# Designing an antibody against antibiotic biosynthesis monooxygenase

An aspartate on one helix stands out at this site on the target, antibiotic biosynthesis monooxygenase from Pseudomonas syringae. It draws polar contacts from both chains of the starting antibody Fv, next to a broad patch of leucines and phenylalanines.

Target sequence: MSTQAKPIVLIAVLNAKTGKEAALKEALLALVEPTRAEPGNIEYVLFEKRDEAGTFYMRECFENQAALDAHVATAHYQQFAAVGGELFAQAPQLIFLDPVSD

Starting antibody: VH: QVQLVQSGSELKKPGASVRISCKASGYNITAYPTNWVRQAPGQGLEWMGWIKAGADKTTYAQAFTGRFVFSLDTSVNTAYLQINSLEAGDTAVYYCARIYGLFLNFFRYWGQGTLVTVSS VL: QSALTQPPSASGSPGQSVTISCTGTSSDVGENQSVSWYQQHPGSAPKLIIYENSQRPSGVPDRFSGSKSGNTASLTVSGLQAEDEADYYCSSYDESGSYVFGGGTKLTVL

Predicted complex (target, then binder):
Amino acid sequence: MSTQAKPIVLIAVLNAKTGKEAALKEALLALVEPTRAEPGNIEYVLFEKRDEAGTFYMRECFENQAALDAHVATAHYQQFAAVGGELFAQAPQLIFLDPVSD
Amino acid sequence: QVQLVQSGSELKKPGASVRISCKASGYNITAYPTNWVRQAPGQGLEWMGWIKAGADKTTYAQAFTGRFVFSLDTSVNTAYLQINSLEAGDTAVYYCARIYGLFLNFFRYWGQGTLVTVSS
Amino acid sequence: QSALTQPPSASGSPGQSVTISCTGTSSDVGENQSVSWYQQHPGSAPKLIIYENSQRPSGVPDRFSGSKSGNTASLTVSGLQAEDEADYYCSSYDESGSYVFGGGTKLTVL
């Protein structure tokens, strides 16, 4: 990690349309291993809310802005973008975070 | 590399129609909405609306419900803005724009703009 | 129509800092809304310089910074350079999929 570049840290909150819970989970899972293989990805972990099927959180960390740019440009991201929008009940919330602990 | 290339400038008379094209490369236009933005001479940016494939959705900002028509031709990866019954007040630069990513709803990519001049 | 209010102009000398405000309602600039900023030089398309209130796309110098507090977003340009002379627009995206732009601020470098 460069001492002059801050990592890009975010949590994405993703809610499936009624009846699309399994489809959204499958589409999100398909992103996990290819994203982790990106040189600039530090963390990419998918969670489903306990006792609330179809509500997901993706914890993401990229080395810097260039790494996030590269992620959005990947084939796996663009494949998700082509079909994923039909699966959400509402626009996902992206929560950008500053690390405050070591 | 994502790129949006628009058709050239147009000089039209009041009452005519014009169709502006926006050809995308580096991505499939079915993956993201195509947004249109107007900028009249010496004025600011004005969001006109967007069109996306699939559900055949279009959204027009209130001021643009009527004479302005968005369309797509996915076979040539191109979006279109048609303006019917042109008026002098339609003189402006028209931009197409695309968001950064599916959850990143900010216009990262812009066409170069198309100047439409409406004069008698 | 613009629901976001920006000062029509701002100015500074080379090396100084300038802050441009963008004020809206809670539905435009509030806690759940993200603000972007665009730079536009004469004759050119707008260029995204800030997204998600404070993030910079690749290629944007770190002397451009953004913040948001309450219903006001701010763009700060530090270490002003001649090339920073341009029009600056804020924009927001609401949950309905609609965008709004501020009226724009003309930044002059003296």

All structures and binding effects described here are computed predictions, with no laboratory measurement behind them. Numbering is sequential along each chain. Antibody residues are marked heavy-chain or light-chain, and the rest belong to the target. Each variant is compared with the parent sequence, the best design up to that point.

1. Heavy-chain Tyr100, in CDR-H3, hydrogen-bonds to Gln65 and Asp69 and rests against Val72. Would Y100M change predicted binding? Yes, it weakens, and the parent sequence stays. The variant cannot be placed reliably on the target, perhaps because methionine lacks the ring and hydroxyl behind those contacts.

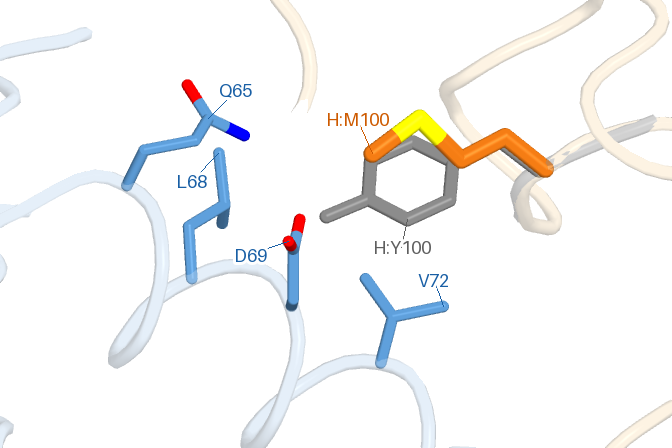
Heavy-chain Y100M near Gln65, Asp69 and Val72, with the old side chain gray, the new one orange and target residues blue. These views use one predicted model apiece and draw its polar contacts as dashes; the discussion ignores those that don't recur across predictions.

2. Heavy-chain Leu102, in CDR-H3, touches Phe80, Ala81, Gly84 and Phe88, and its backbone hydrogen-bonds to Tyr77. What happens with L102I? Predicted binding stays about level, and the substitution is not kept. Isoleucine preserves the backbone bond and leans on Tyr77 and Ala81, apparently an even trade.

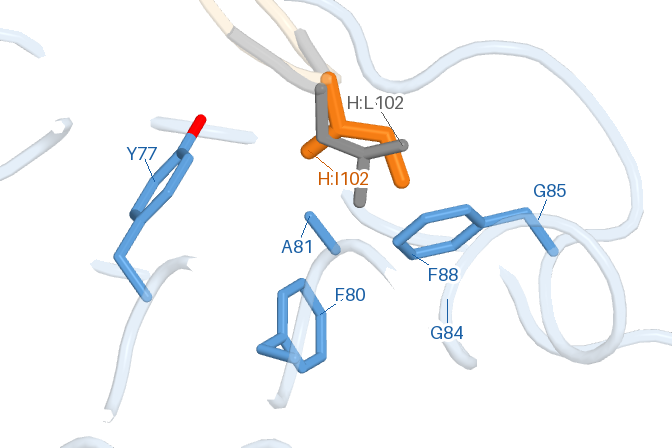
Heavy-chain L102I beside Tyr77, Phe80, Ala81 and Phe88.

3. Light-chain Asn32 in CDR-L1 grazes Gln93, while light-chain framework Tyr51 hydrogen-bonds to Gln65 and lies against Phe96. Do light-chain N32Q and Y51K, with heavy-chain L102V beside Phe80, lower predicted affinity? Yes, and the parent sequence stands. No dependable complex emerges. Losing the tyrosine ring may matter, but the three effects are entangled.

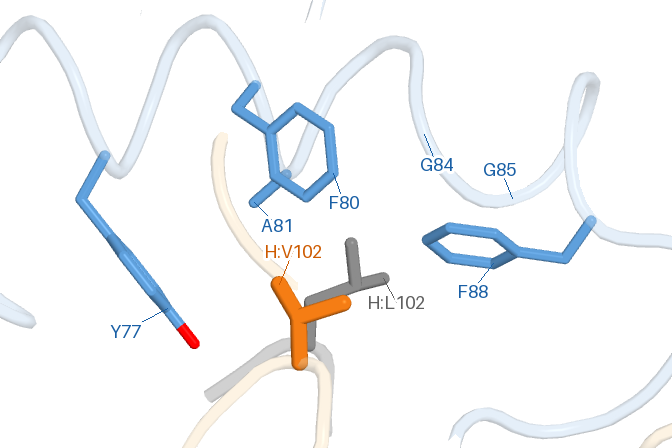
Heavy-chain L102V beside Tyr77, Phe80, Ala81 and Phe88.

4. Heavy-chain Leu104, in CDR-H3, contacts Leu94 on a strand. Would L104Y make the antibody bind any differently? Yes, it is predicted to bind more strongly, and this becomes the parent sequence. Tyrosine keeps Leu94 and reaches Val72 on a helix. The larger ring probably fills that space better, although heavy-chain Arg108 loses its salt bridge to Asp69.

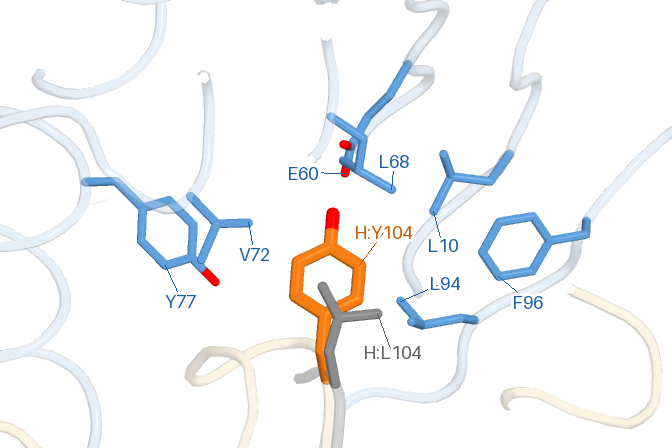
Heavy-chain L104Y among Glu60, Leu68, Val72, Tyr77 and Leu94.

5. Heavy-chain Tyr27, in CDR-H1, only brushes Gln78. What happens when the antibody carries Y27N? Predicted binding deteriorates sharply, and the variant is dropped. Its placement is uncertain, which so faint a contact cannot explain. The ring may instead support the loop's shape.

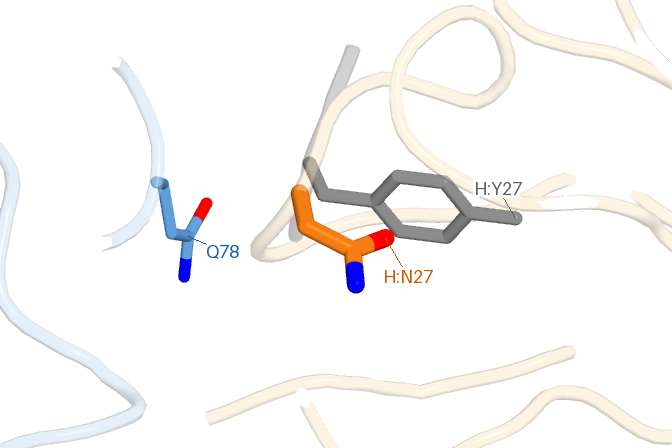
Heavy-chain Y27N near Gln78.

6. Heavy-chain Leu102 lies against Phe80 and Phe88, and light-chain Tyr51 against Gln65 and Phe96. Does a variant with heavy-chain L102R and light-chain Y51E retain less predicted affinity? Yes, far less, so neither is kept. No reliable arrangement is found. Both substitutions put charge beside nonpolar surfaces, and either could be responsible.

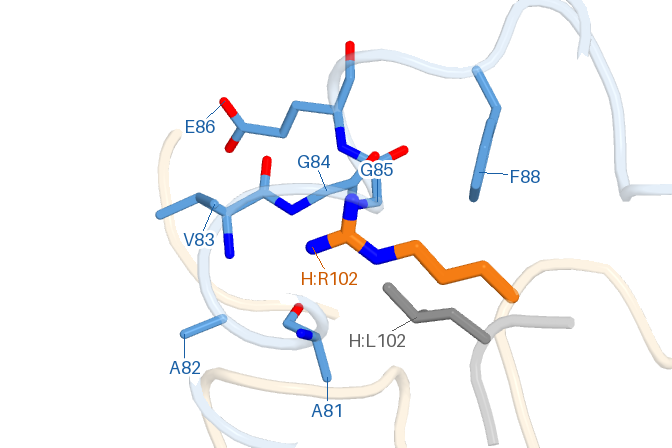
Heavy-chain L102R, overlaid on the parent's pose, near Ala81, Gly85 and Phe88.

7. Light-chain Gln55, in CDR-L2, rests on Phe96. Would Q55M alter predicted binding? Yes, it strengthens, and the substitution is carried forward. Methionine touches Ile8 as well as Phe96, and its nonpolar chain probably suits these strand residues better than an amide does.

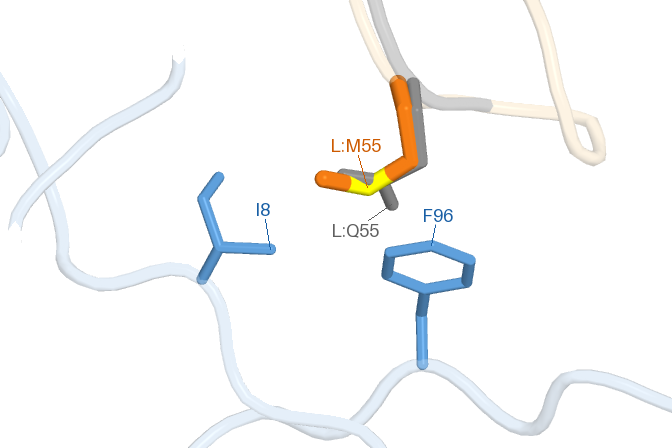
Light-chain Q55M beside Ile8 and Phe96.

8. Heavy-chain Tyr32 in CDR-H1 contacts Ala81, and light-chain Ser58 in CDR-L2 hydrogen-bonds to Asp69. What follows from heavy-chain Y32T with light-chain S58L? Binding is expected to deteriorate greatly, and both are discarded. The complex is too uncertain to interpret, but losing either the ring's packing or the serine's bond could contribute.

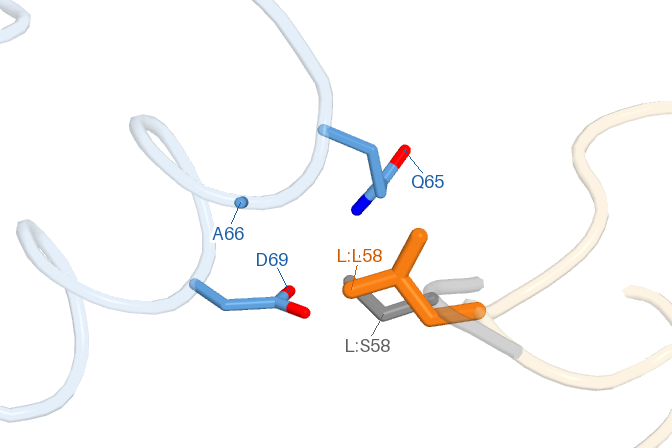
Light-chain S58L near Gln65, Ala66 and Asp69.

9. Neither heavy-chain Arg108 in CDR-H3 nor light-chain Glu95 in CDR-L3 has a stable target contact in the parent. Do heavy-chain R108A and light-chain E95L reduce predicted affinity? No, the variant holds more and becomes the parent sequence. The alanine remains out of steady contact, while the leucine meets Gln90 and Ala91 and forms a backbone-to-backbone hydrogen bond with Ala91. Heavy-chain Tyr104 also gains Leu68. The new hold on the target's loop is a plausible cause, though neither substitution is tested alone.

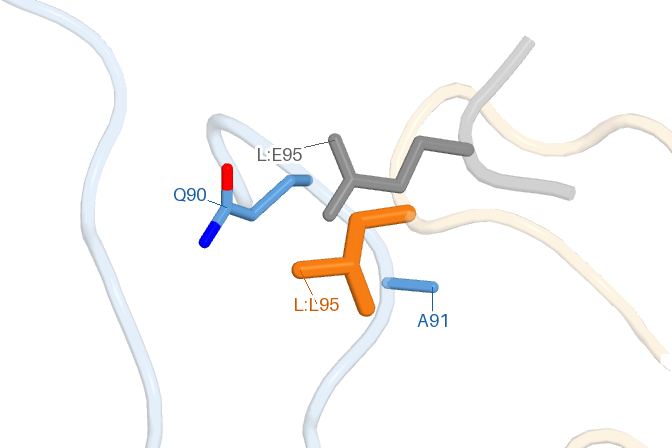
Light-chain E95L beside Gln90 and Ala91.

10. In CDR-H2, heavy-chain Ala55 skims Glu86 and heavy-chain Lys57 has no lasting contact. Light-chain Ser96 in CDR-L3 has none either. Would heavy-chain A55T and K57E with light-chain S96N change predicted binding? Yes, it strengthens, and all three are kept. Threonine still skims Glu86, glutamate just reaches Lys17, and asparagine finds no steady partner. These contacts explain little, although the charge reversal near Lys17 may help.

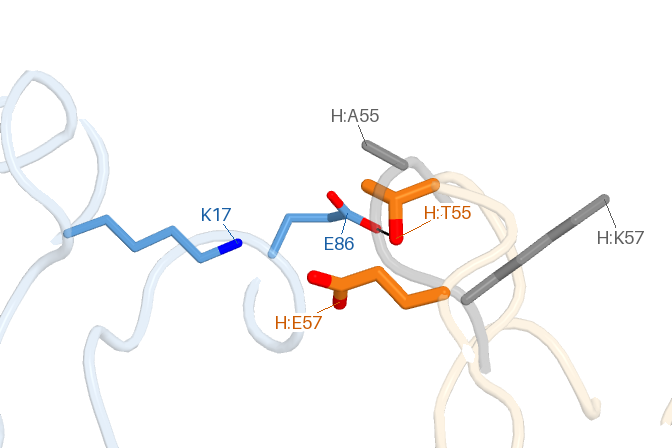
Heavy-chain A55T and K57E near Lys17 and Glu86.

11. Heavy-chain Tyr32 sits against Ala81. What happens when Y32F removes its hydroxyl? Predicted binding deteriorates, so tyrosine stays. Phenylalanine touches Gln78 and Ala81, but heavy-chain Phe103 trades Leu28 for Pro92. Heavy-chain Tyr104 also loses the Glu60 hydrogen bond and Tyr77 contact it has in the parent, suggesting an indirect cost through CDR-H3.

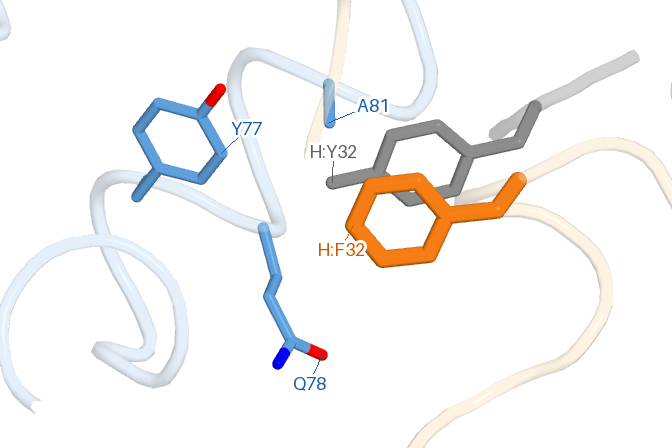
Heavy-chain Y32F near Tyr77, Gln78 and Ala81.

12. Heavy-chain Tyr100 hydrogen-bonds to Gln65, Asp69 and the Leu68 backbone, heavy-chain Leu102 contacts Phe80, Ala81 and Gly84, and light-chain Arg56 in CDR-L2 grazes Gln65. Do heavy-chain Y100W and L102M with light-chain R56F leave less predicted affinity? Yes, and the parent sequence stands. Methionine packs much as leucine does, and phenylalanine still grazes Gln65. Tryptophan lies on the helix without tyrosine's hydrogen bonds, a possible cause. Heavy-chain Tyr104 also loses Glu60 and Tyr77, and heavy-chain Phe103 loses Leu28.

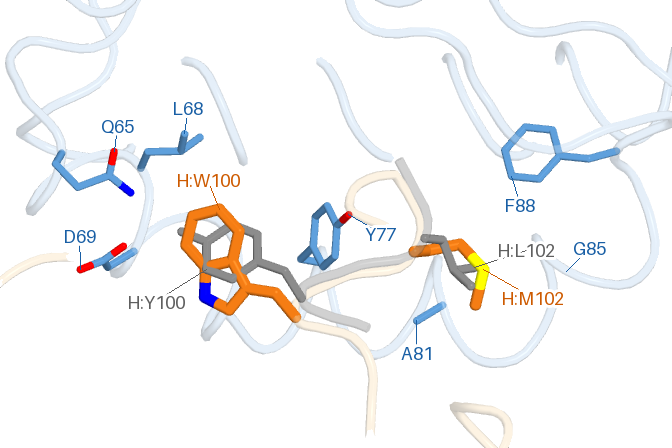
Heavy-chain Y100W and L102M near Gln65, Asp69, Tyr77 and Phe88.

13. Light-chain Asn32 now hydrogen-bonds to Gln93. Would N32Q alone make a difference? No, predicted binding is essentially unchanged, and asparagine stays. The longer glutamine only brushes Gln93, which suggests that this bond contributes little.

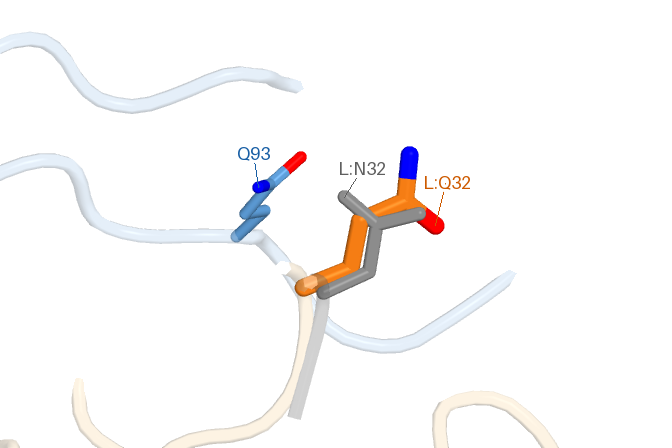
Light-chain N32Q beside Gln93.

14. Heavy-chain Phe103 nestles among Ala12, Leu14, Leu28, Glu60, Phe80 and Phe88. Heavy-chain Ala31 touches Ala81, and heavy-chain Asn105 skims Ala91 and Pro92. What happens with heavy-chain A31V, F103H and N105K together? Predicted binding falls steeply, and none is kept. The variant has no trustworthy placement. Polar histidine in a largely hydrophobic pocket is a likely cause, though the other substitutions may contribute.

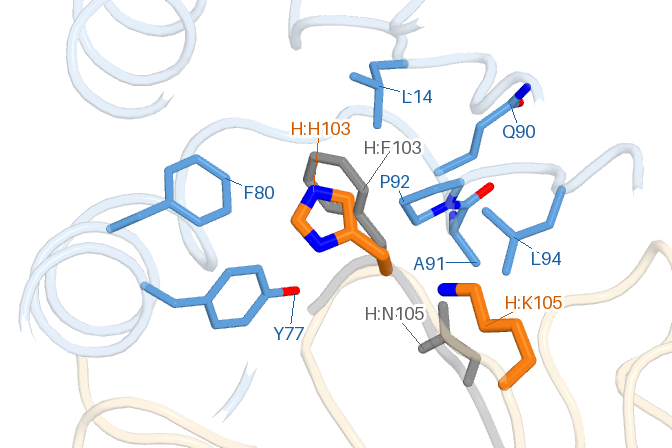
Heavy-chain F103H and N105K, overlaid on the parent's pose, near Leu14, Phe80, Ala91 and Pro92.

15. Heavy-chain Tyr104 hydrogen-bonds to Glu60 and contacts Leu68, Val72, Tyr77 and Leu94. Does the Y104R variant retain less predicted affinity? Yes, much less, so tyrosine remains. Arginine hydrogen-bonds to Tyr77 and keeps Leu94, but the antibody shifts and CDR-H1 loses Ala81. A flexible, charged chain apparently cannot replace the ring here, even with Glu60 nearby.

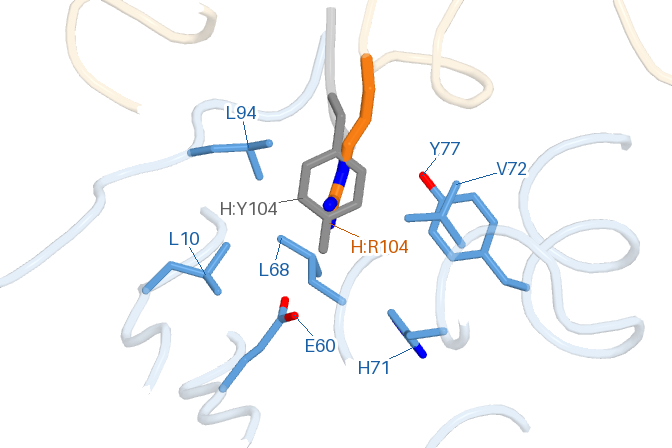
Heavy-chain Y104R among Glu60, Leu68, Val72, Tyr77 and Leu94.

16. Light-chain Ser58 hydrogen-bonds to Asp69, while light-chain Tyr93 in CDR-L3 rests on Ala91 and bonds to the Pro92 backbone. Would light-chain S58I and Y93S alter predicted binding? Yes, it becomes far weaker, and both are dropped. Isoleucine touches Gln65 and Ala66 but lacks the Asp69 bond, and the short serine has no stable contact. Either loss could account for the decline.

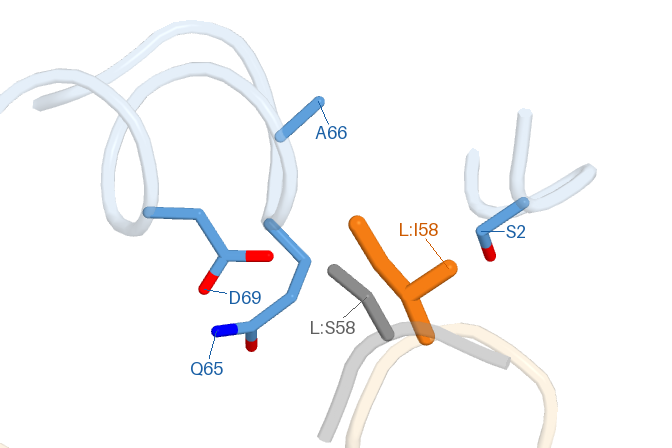
Light-chain S58I near Gln65, Ala66 and Asp69.

17. Heavy-chain Leu102 contacts Phe80, Ala81 and Gly84, whereas light-chain Gly97 in CDR-L3 has no steady partner. What happens with heavy-chain L102V and light-chain G97L? Predicted binding improves, and both are kept. Valine preserves the backbone bond to Tyr77 and sits against Tyr77, Phe80 and Ala81, while the new leucine reaches Ala91. Added nonpolar contact may help, but neither substitution is isolated.

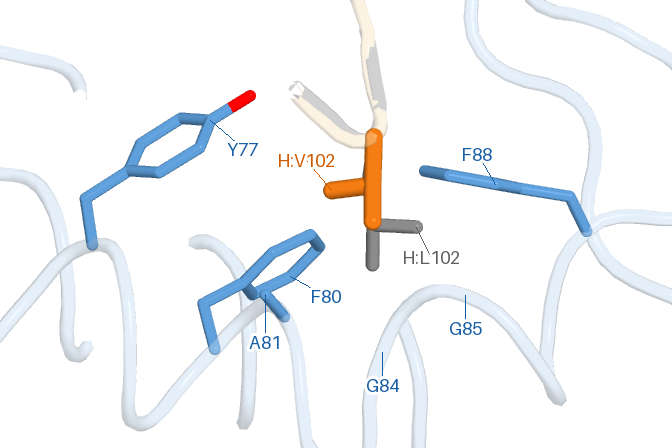
Heavy-chain L102V beside Tyr77, Phe80, Ala81 and Phe88.

Variant 17 is the best design overall and is predicted to bind far better than the starting antibody. It carries heavy-chain A55T, K57E, L102V, L104Y and R108A, with light-chain Q55M, E95L, S96N and G97L.

Final antibody: VH: QVQLVQSGSELKKPGASVRISCKASGYNITAYPTNWVRQAPGQGLEWMGWIKAGTDETTYAQAFTGRFVFSLDTSVNTAYLQINSLEAGDTAVYYCARIYGVFYNFFAYWGQGTLVTVSS VL: QSALTQPPSASGSPGQSVTISCTGTSSDVGENQSVSWYQQHPGSAPKLIIYENSMRPSGVPDRFSGSKSGNTASLTVSGLQAEDEADYYCSSYDLNLSYVFGGGTKLTVL

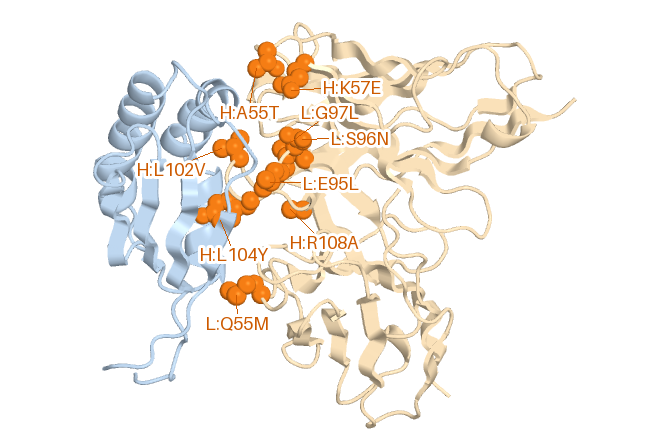
The final complex, with the target pale blue, the antibody pale orange and side chains that differ from the start as orange spheres.

The predictions favor an interface centered on three aromatic residues of CDR-H3. Heavy-chain Tyr100 bonds to Gln65 and Asp69, heavy-chain Phe103 fills the hydrophobic pocket, and heavy-chain Tyr104 spans Val72 and Leu94 while bonding to Glu60. Heavy-chain position 102 accepts leucine, isoleucine or, in the final combination, valine, each with its backbone bonded to Tyr77.

Around this core, the predictions favor methionine at light-chain 55 against Ile8 and Phe96 and, within combined variants, leucines at light-chain 95 and 97 against Ala91. They also favor keeping heavy-chain Tyr27 and Tyr32 despite their modest contacts. Light-chain Tyr51, Ser58 and Tyr93 appear worth keeping too, though they are only changed alongside other residues. The predictions argue against putting charged or more polar side chains into the hydrophobic core, apart from the tyrosine that reaches Glu60, and against trading the hydrogen bonds around Gln65 and Asp69 for nonpolar bulk.